# Tuning a minibinder against a Gemmatimonadota carrier domain-containing protein

An arginine on one of the target's helices stands out at this site: the starting binder meets its charge with aspartates and also rests leucines against it. The target is a carrier domain-containing protein from a Gemmatimonadota bacterium, and the binder is a helical design of 72 residues.

Target sequence: MTTGGGDGEIQTEIVKAALLRGRMCESVGDVVRTSRNWDIPAGGSLFLLGLFSDIKMLLGVPVSEILEDIDVTDAVRDAILDHEGPGGTILAAVEGYMEADWDRAEGGIGRLGADASTLFDVYVDSIAWAGDRMAYHKDAA

Starting binder: SKKLSEKIKKLLKKADEIVDKVLDENPNGSFDELLDILLDEAKKFDDPELKETFKLLAIVVLPLKFFKRKEE

Predicted complex (target, then binder):
């Protein structure tokens, strides 16, 4: 039961998870972009796609309203809002992996032309990356 | 949306401003360096209830502006 201090720790984990998801989406995109049969969004767009999937739940605000206030390209907006394209497939694979839904993760990454070892390698690197970013948060202890 | 958007729009504007400052002051910074600087700046936000929401908005705004500047 939190007494006030736990709220800060919960929100820190939410920021870390958002960074992790964004980084994983970007990194998967980098790996699978070599497929010539996919129009993979730019890396920055994929990072935002992963980040935005948690923001809607946390803020209670539709992602489209945030994007109206920030000047973004149509390509970025489409990548973030249209989960039926290659970006959405990447997000589904990443979310499956983060939730330990291995069938969903394997199915998703397989549709992208890669396998589960790609998700494992991306996850390991992304966890380290996110941890490094959160070391600047205030204290590493 | 109306009640939420006023608070969030104010925070988003502040996030937009601080991200511009970080980008302008660090024109050769890598994304990782800029993100680290931004998170360090955002922890100075003076409203503890809104600080974490502000940080989340700032880390969303940074890549939007960083990658847009690289396109141009």
């Amino acid at each position: 039961m939190t007494t006030g201090g736990g709220d800060g720790e919960i929100q820190t984990e939410i920021v870390k998870a958002a960074l992790l998801r964004g980084r994983m989406c970007e990194s998967v995109g980098d790996v699978v972009r070599t497929s010539r049969n996919w129009d993979i969004p730019a890396g920055g767009s994929l990072f935002l796609l992963g980040l935005f999937s948690d923001i809607k739940m946390l803020l209670g605000v539709p992602v489209s309203e945030i994007l109206e206030d920030i000047d973004v390209t149509d390509a970025v907006r489409d990548a973030i809002l249209d989960h039926e394209g290659p970006g959405g497939t990447i997000l589904a694979a990443v979310e499956g992996y983060m939730e330990a839904d291995w069938d969903r993760a394997e199915g998703g990454i397989g549709r992208l032309g890669a396998d589960a070892s790609t998700l494992f390698d991306v996850y390991v690197d992304s966890i380290a990356w996110a941890g490094d970013r959160m070391a600047y948060h205030k204290d590493a202890a | 949306s109306k009640k939420l958007s006023e608070k969030i729009k104010k925070l988003l504007k502040k996030a937009d401003e601080i991200v511009d400052k970080v980008l302008d002051e660090n024109p050769n910074g890598s994304f990782d360096e800029l993100l680290d600087i931004l998170l360090d700046e955002a922890k100075k936000f003076d409203d503890p209830e809104l600080k974490e929401t502000f940080k989340l908005l700032a880390i969303v705004v940074l890549p939007l502006k960083f990658f847009k500047r690289k396109e141009e």

That arginine is target R133, which faces binder helix 2. Helix 3 covers a hydrophobic patch around target L48, L51 and F52, while helix 1 lies near target D69. However plausible they look, all structures and binding effects here are computed, not measured. Every substitution is in the binder, and each round builds on the best design so far.

## Round 1: K9Y, L12W, K68R

Binder K9 touches target D69, binder L12 rests against target D69 and I70, and binder K68 forms a salt bridge with target D71. The variant is predicted to be far less able to bind the target. No reliable bound arrangement emerges, so there are no new contacts to inspect. Bulky rings may crowd helix 1, but no single substitution can be blamed. The starting design stays.

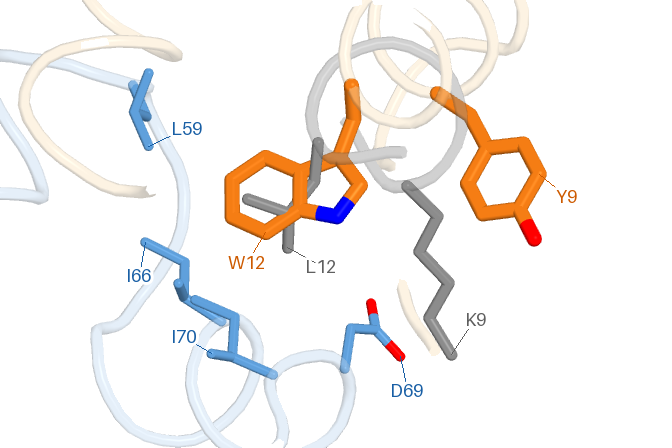
L12W and K9Y near target I66, D69 and I70, with old side chains gray, new ones orange and target residues blue. Dashes in these pictures mark polar contacts in a single prediction; the description keeps to bonds found in a majority of the models.

## Round 2: E52M, L64V

Binder E52 lies against target Q11, and binder L64 against target L48, I70 and V72. On a quick pass, this pair seems to help predicted binding greatly, and both are kept.

M52 holds on to target Q11 and adds I14 and V15, while the shorter V64 keeps target L48 and V72. Binder P48 also reaches target Q11. Methionine probably suits those nonpolar neighbors better than a carboxylate does, though its effect is not isolated.

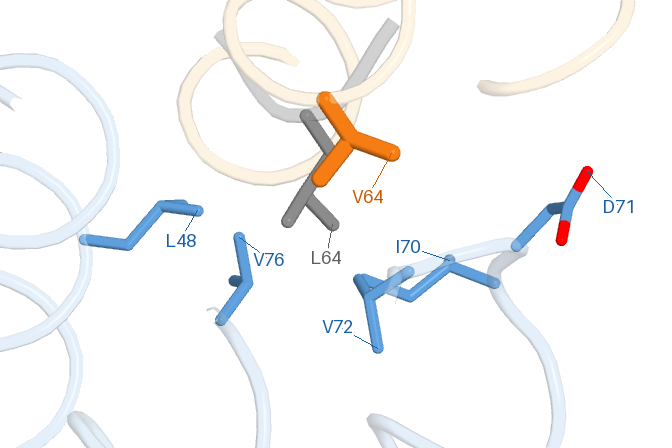
L64V beside target L48, I70 and V72.

## Round 3: D40E, K55Q, L56I

Binder D40 has no lasting target contact. Binder K55 touches target V15 and hydrogen-bonds to H137, and binder L56 meets target V15, I55 and L58. In this variant, the modelled bond with the target is stronger than in the best design so far, so all three carry forward.

E40 stays clear of the interface, Q55 keeps target V15, and I56 sits against target L58 and L59. Binder K9 gains a salt bridge to target D69. That bridge, or a better fit of branched isoleucine, could explain the gain.

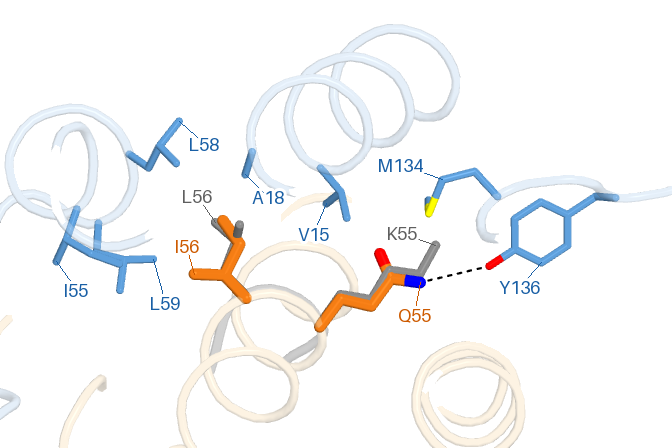
L56I and K55Q with target V15, I55, L58 and L59.

## Round 4: L39F, Q55M, F67Y

Binder L39 leans on target R133 and M134, binder Q55 on target V15, and binder F67 on target G44. With these substitutions, the binder is expected to bind less avidly, and they are dropped.

F39 trades target M134 for L19, M55 moves to target M134 and H137, and Y67 adds target G43. Meanwhile, binder K9 loses its salt bridge and binder P48 leaves target G8 and Q11. The new side chains may gain local contact at the expense of overall fit.

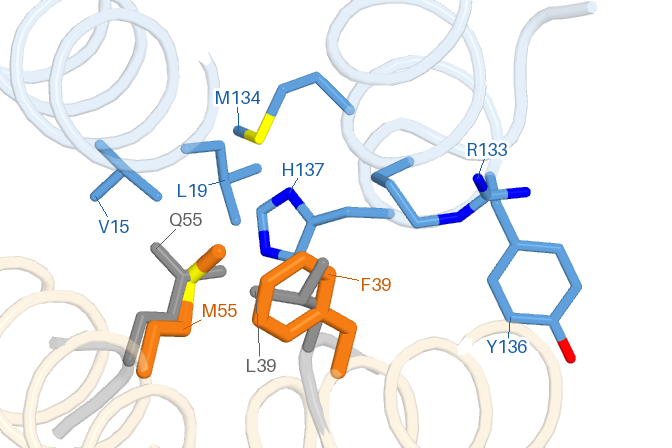
L39F and Q55M among target V15, L19, R133, M134 and H137.

## Round 5: E49V, K51R, V60I

Binder E49 only grazes target Q11, binder K51 has no steady partner, and binder V60 sits on target L51 and F52. In the model, these substitutions render the binder stickier toward the target, and all are adopted.

I60 contacts target L48, F52 and I55, V49 settles against target Q11, and R51 brushes target D7. Isoleucine's extra carbon plausibly fills the hydrophobic patch better, although the other changes may contribute.

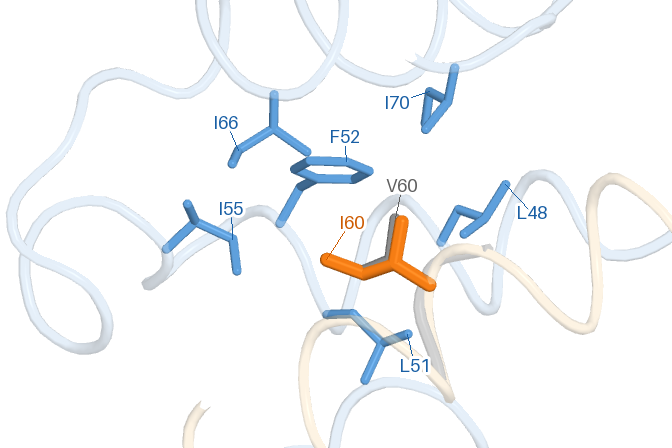
V60I against target L48, L51, F52 and I55.

## Round 6: L39R, V49S

Binder L39 contacts target R133 and M134, and binder V49 contacts target Q11. When introduced together, the substitutions severely impair predicted binding, so neither stays.

The binder shifts on the target. R39 now meets target Y136, S49 has no stable contact, and binder L4 and S5 lose their partners, though new contacts form elsewhere. A positive charge beside target R133 may be what displaces it.

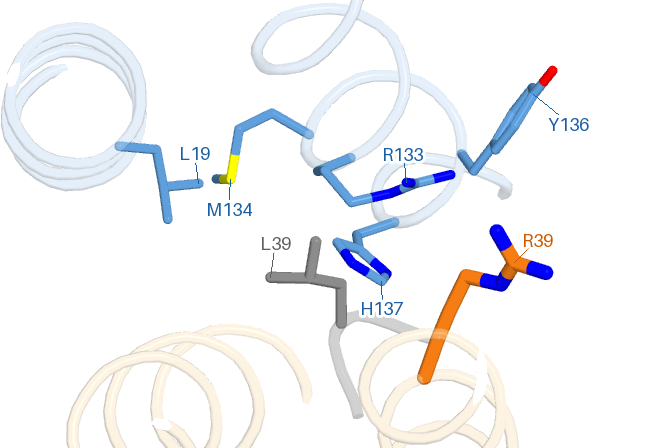
L39R near target R133, M134 and Y136.

## Round 7: L12F, F67I

Binder L12 rests on target D69 and I70, while binder F67 covers target G43 and G44. The variant is predicted to be less able to bind and is set aside.

F12 keeps the same partners, but I67 scarcely reaches target G44, and binder K9 loses its bridge to target D69. Glycines leave the backbone exposed, which a broad ring probably covers better than isoleucine can. The larger F12 may also nudge helix 1.

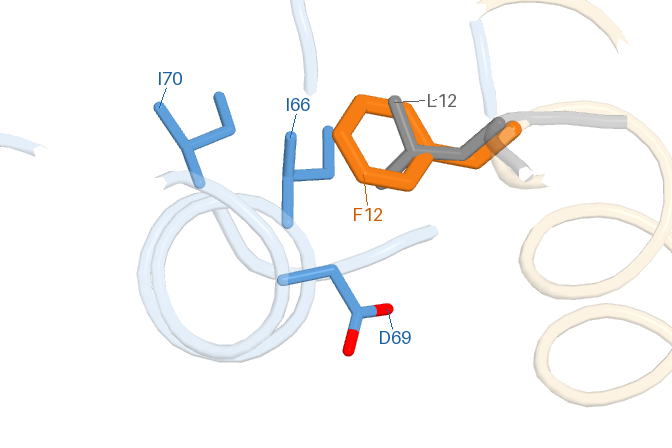
L12F beside target I66, D69 and I70.

## Round 8: I59M, P63V

Binder I59 touches target L19 and L51, and binder P63 touches target F47 and L48. At first look, the pair seems to hurt computed binding, and it is not kept.

Both positions retain their partners, and V63 adds target G44. However, binder I56 loses target L58, binder I60 loses target I55, and binder L4 loses target V61. Replacing proline could alter the shape of helix 3 and loosen its packing.

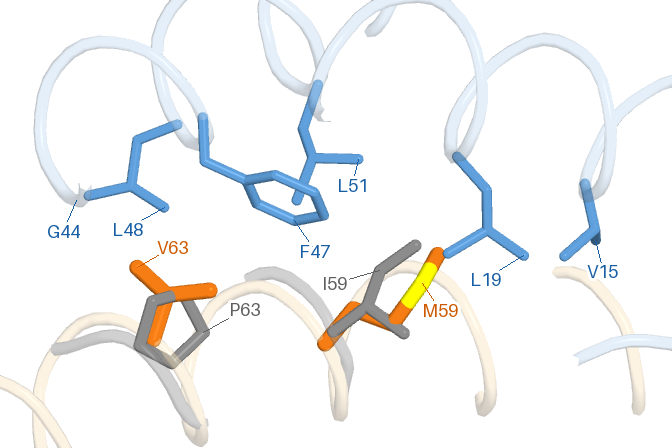
P63V and I59M with target L19, F47, L48 and L51.

## Round 9: D36N, V61R

Binder D36 forms a salt bridge with target R133, and binder V61 just skims target I70. In this variant, the predicted bond with the target is weaker than in the best design so far, which stays.

N36 hydrogen-bonds to target R133 and touches Y136. R61 lies against target I70, which binder L12 loses, and the bridge from binder K9 also goes. A neutral amide is probably a poorer partner for arginine, but disruption of helix 1 may matter too.

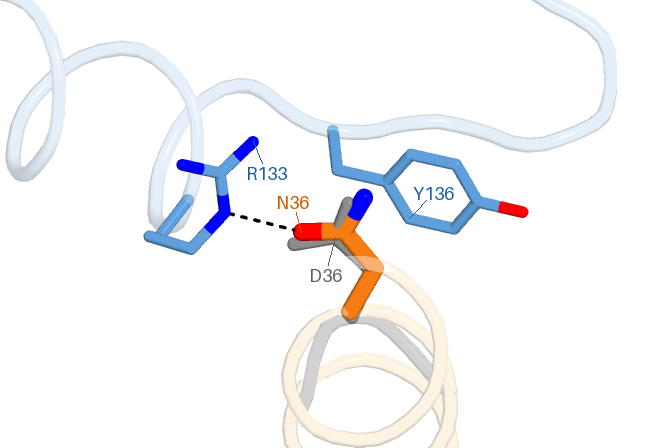
D36N next to target R133 and Y136.

## Round 10: L4T, I60M, F67N

Binder L4 meets target G60 and V61, binder I60 meets target L48, F52 and I55, and binder F67 covers target G43 and G44. With these changes, the model suggests the binder may well bind less avidly. None is retained.

T4 keeps only target V61, and N67 has no lasting contact. M60 adds target I66, but that extra reach perhaps cannot offset the lost nonpolar cover.

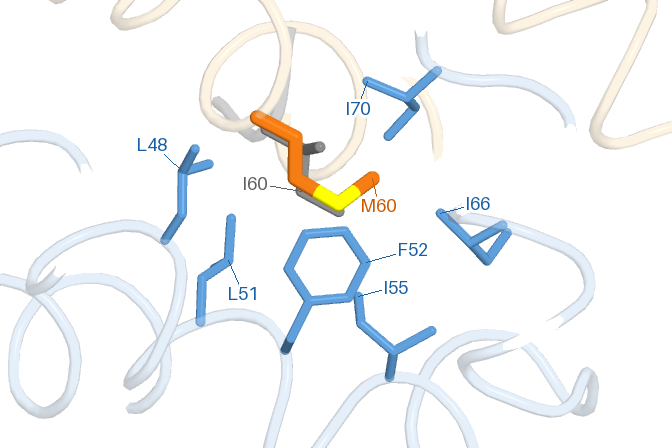
I60M among target L48, F52, I55 and I66.

## Round 11: L39I, I60T

Binder L39 sits against target R133 and M134, and binder I60 against target L48, F52 and I55. The substitutions render the binder less sticky in the prediction and are discarded.

I39 adds target H137, T60 loses target I55, and binder F67 slips off target G43. Threonine is likely too small and polar for this patch, though I39 may share the blame.

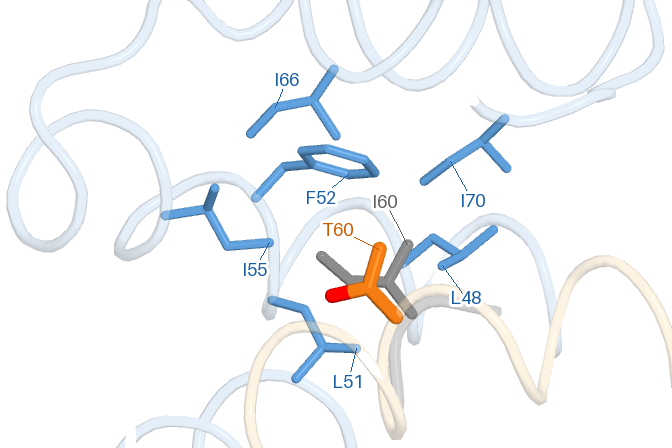
I60T facing target L48, F52 and I55.

## Round 12: V49E, I59A

Binder V49 rests on target Q11, and binder I59 on target L19 and L51. When introduced into this binder, the pair improves predicted binding, and both carry forward.

The restored E49 hydrogen-bonds to target Q11, while A59 only brushes target L19, F47 and L51. Binder I60 trades target I55 for L51, and binder L12 gains target I66. Alanine may give its neighbors room to settle, or the hydrogen bond may supply the gain.

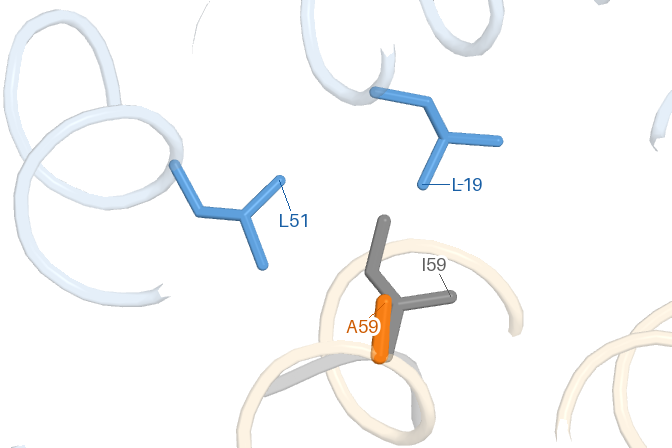
I59A beside target L19 and L51.

## Round 13: L35E, R51D

Binder L35 nestles against target W129 and R133, and binder R51 grazes target D7. The variant is expected to be much less able to bind and is rejected.

The model finds no dependable placement for it. Burying a carboxylate against tryptophan is probably costly even with arginine nearby, and D51 could also repel target D7.

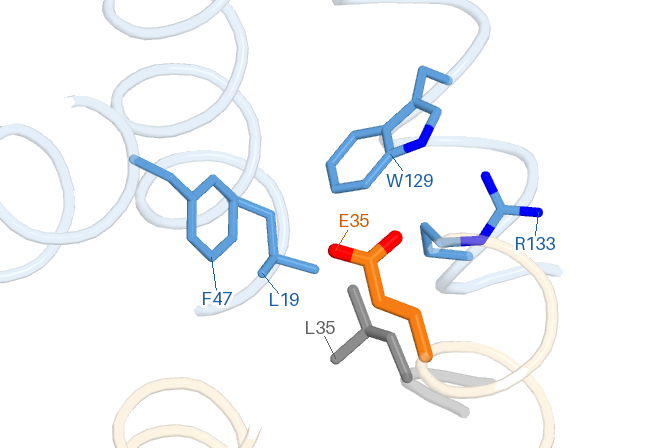
L35E, overlaid on the earlier design's pose, near target F47, W129 and R133.

## Round 14: K9R, Q55L

Binder K9 now hydrogen-bonds to the backbone of target E65 and forms salt bridges with target E68 and D69. Binder Q55 touches target V15. The quick verdict is that the pair seems to hurt modelled binding, so it is dropped.

R9 keeps only target D69, while L55 still touches target V15. Lysine's compact charged tip may fit this acidic cluster better than arginine's broad one.

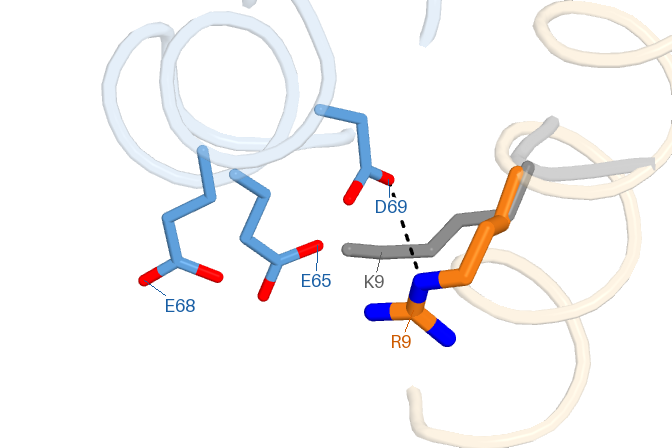
K9R with target E65, E68 and D69.

## Round 15: K9E, E49R, A59K

Binder K9 engages that acidic cluster, binder E49 hydrogen-bonds to target Q11, and binder A59 skims target L19, F47 and L51. The variant's computed bond with the target is far weaker than in the best design so far, which stands.

No trustworthy complex emerges. E9 would face like charges and K59 would put a charge among hydrophobic residues, so either could be responsible, and R49 cannot be excluded.

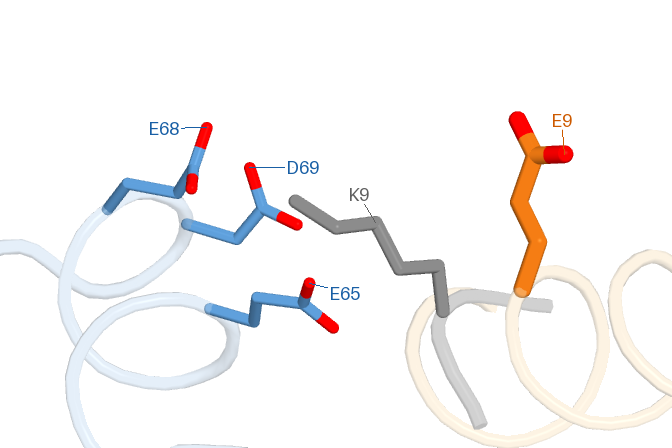
K9E, overlaid on the earlier design's pose, beside target E65, E68 and D69.

## Round 16: P48Q, I60D

Binder P48 touches target G8 and Q11, and binder I60 sits on target L48, L51 and F52. With these substitutions, the binder is predicted to bind far less avidly, and neither is kept.

Its position on the target becomes uncertain. The likeliest cause is the cost of stripping water from aspartate in a hydrophobic patch, though losing the proline may add to it.

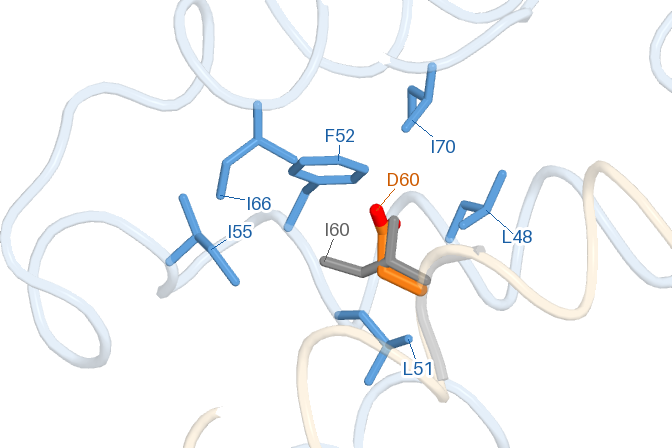
I60D, overlaid on the earlier design's pose, among target L48, L51 and F52.

## What this target wants from a binder

The best design overall comes from round 12 and is predicted to bind far better than the start. It carries D40E, K51R, E52M, K55Q, L56I, I59A, V60I and L64V.

Final binder: SKKLSEKIKKLLKKADEIVDKVLDENPNGSFDELLDILLEEAKKFDDPELRMTFQILAAIVLPVKFFKRKEE

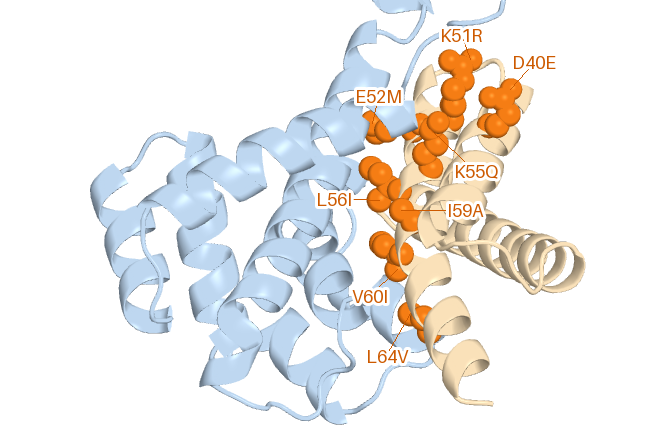
The final complex, with the target pale blue, the binder pale orange and side chains that differ from the start as orange spheres.

Because substitutions always come in groups, preferences at single positions are inferences. On binder helix 3, the predictions favor a nonpolar face: M52 against target I14 and V15, I56 against target L58 and L59, and I60 against target L48, L51 and F52. They also favor a small residue at binder position 59, proline at 63 and phenylalanine at 67, over the target's glycines.

On helix 2, they favor binder D32 and D36 pairing with target R133, with binder L35 and L39 packed alongside. On helix 1, they favor leucines at 4 and 12, and lysine at 9 for target E68 and D69.

The main things to avoid are charges at binder positions 35, 39, 59 and 60, an acid facing the target's acidic cluster, and extra bulk at binder positions 9 and 12. A side chain that gains a contact while unseating others is generally a poor trade in these predictions.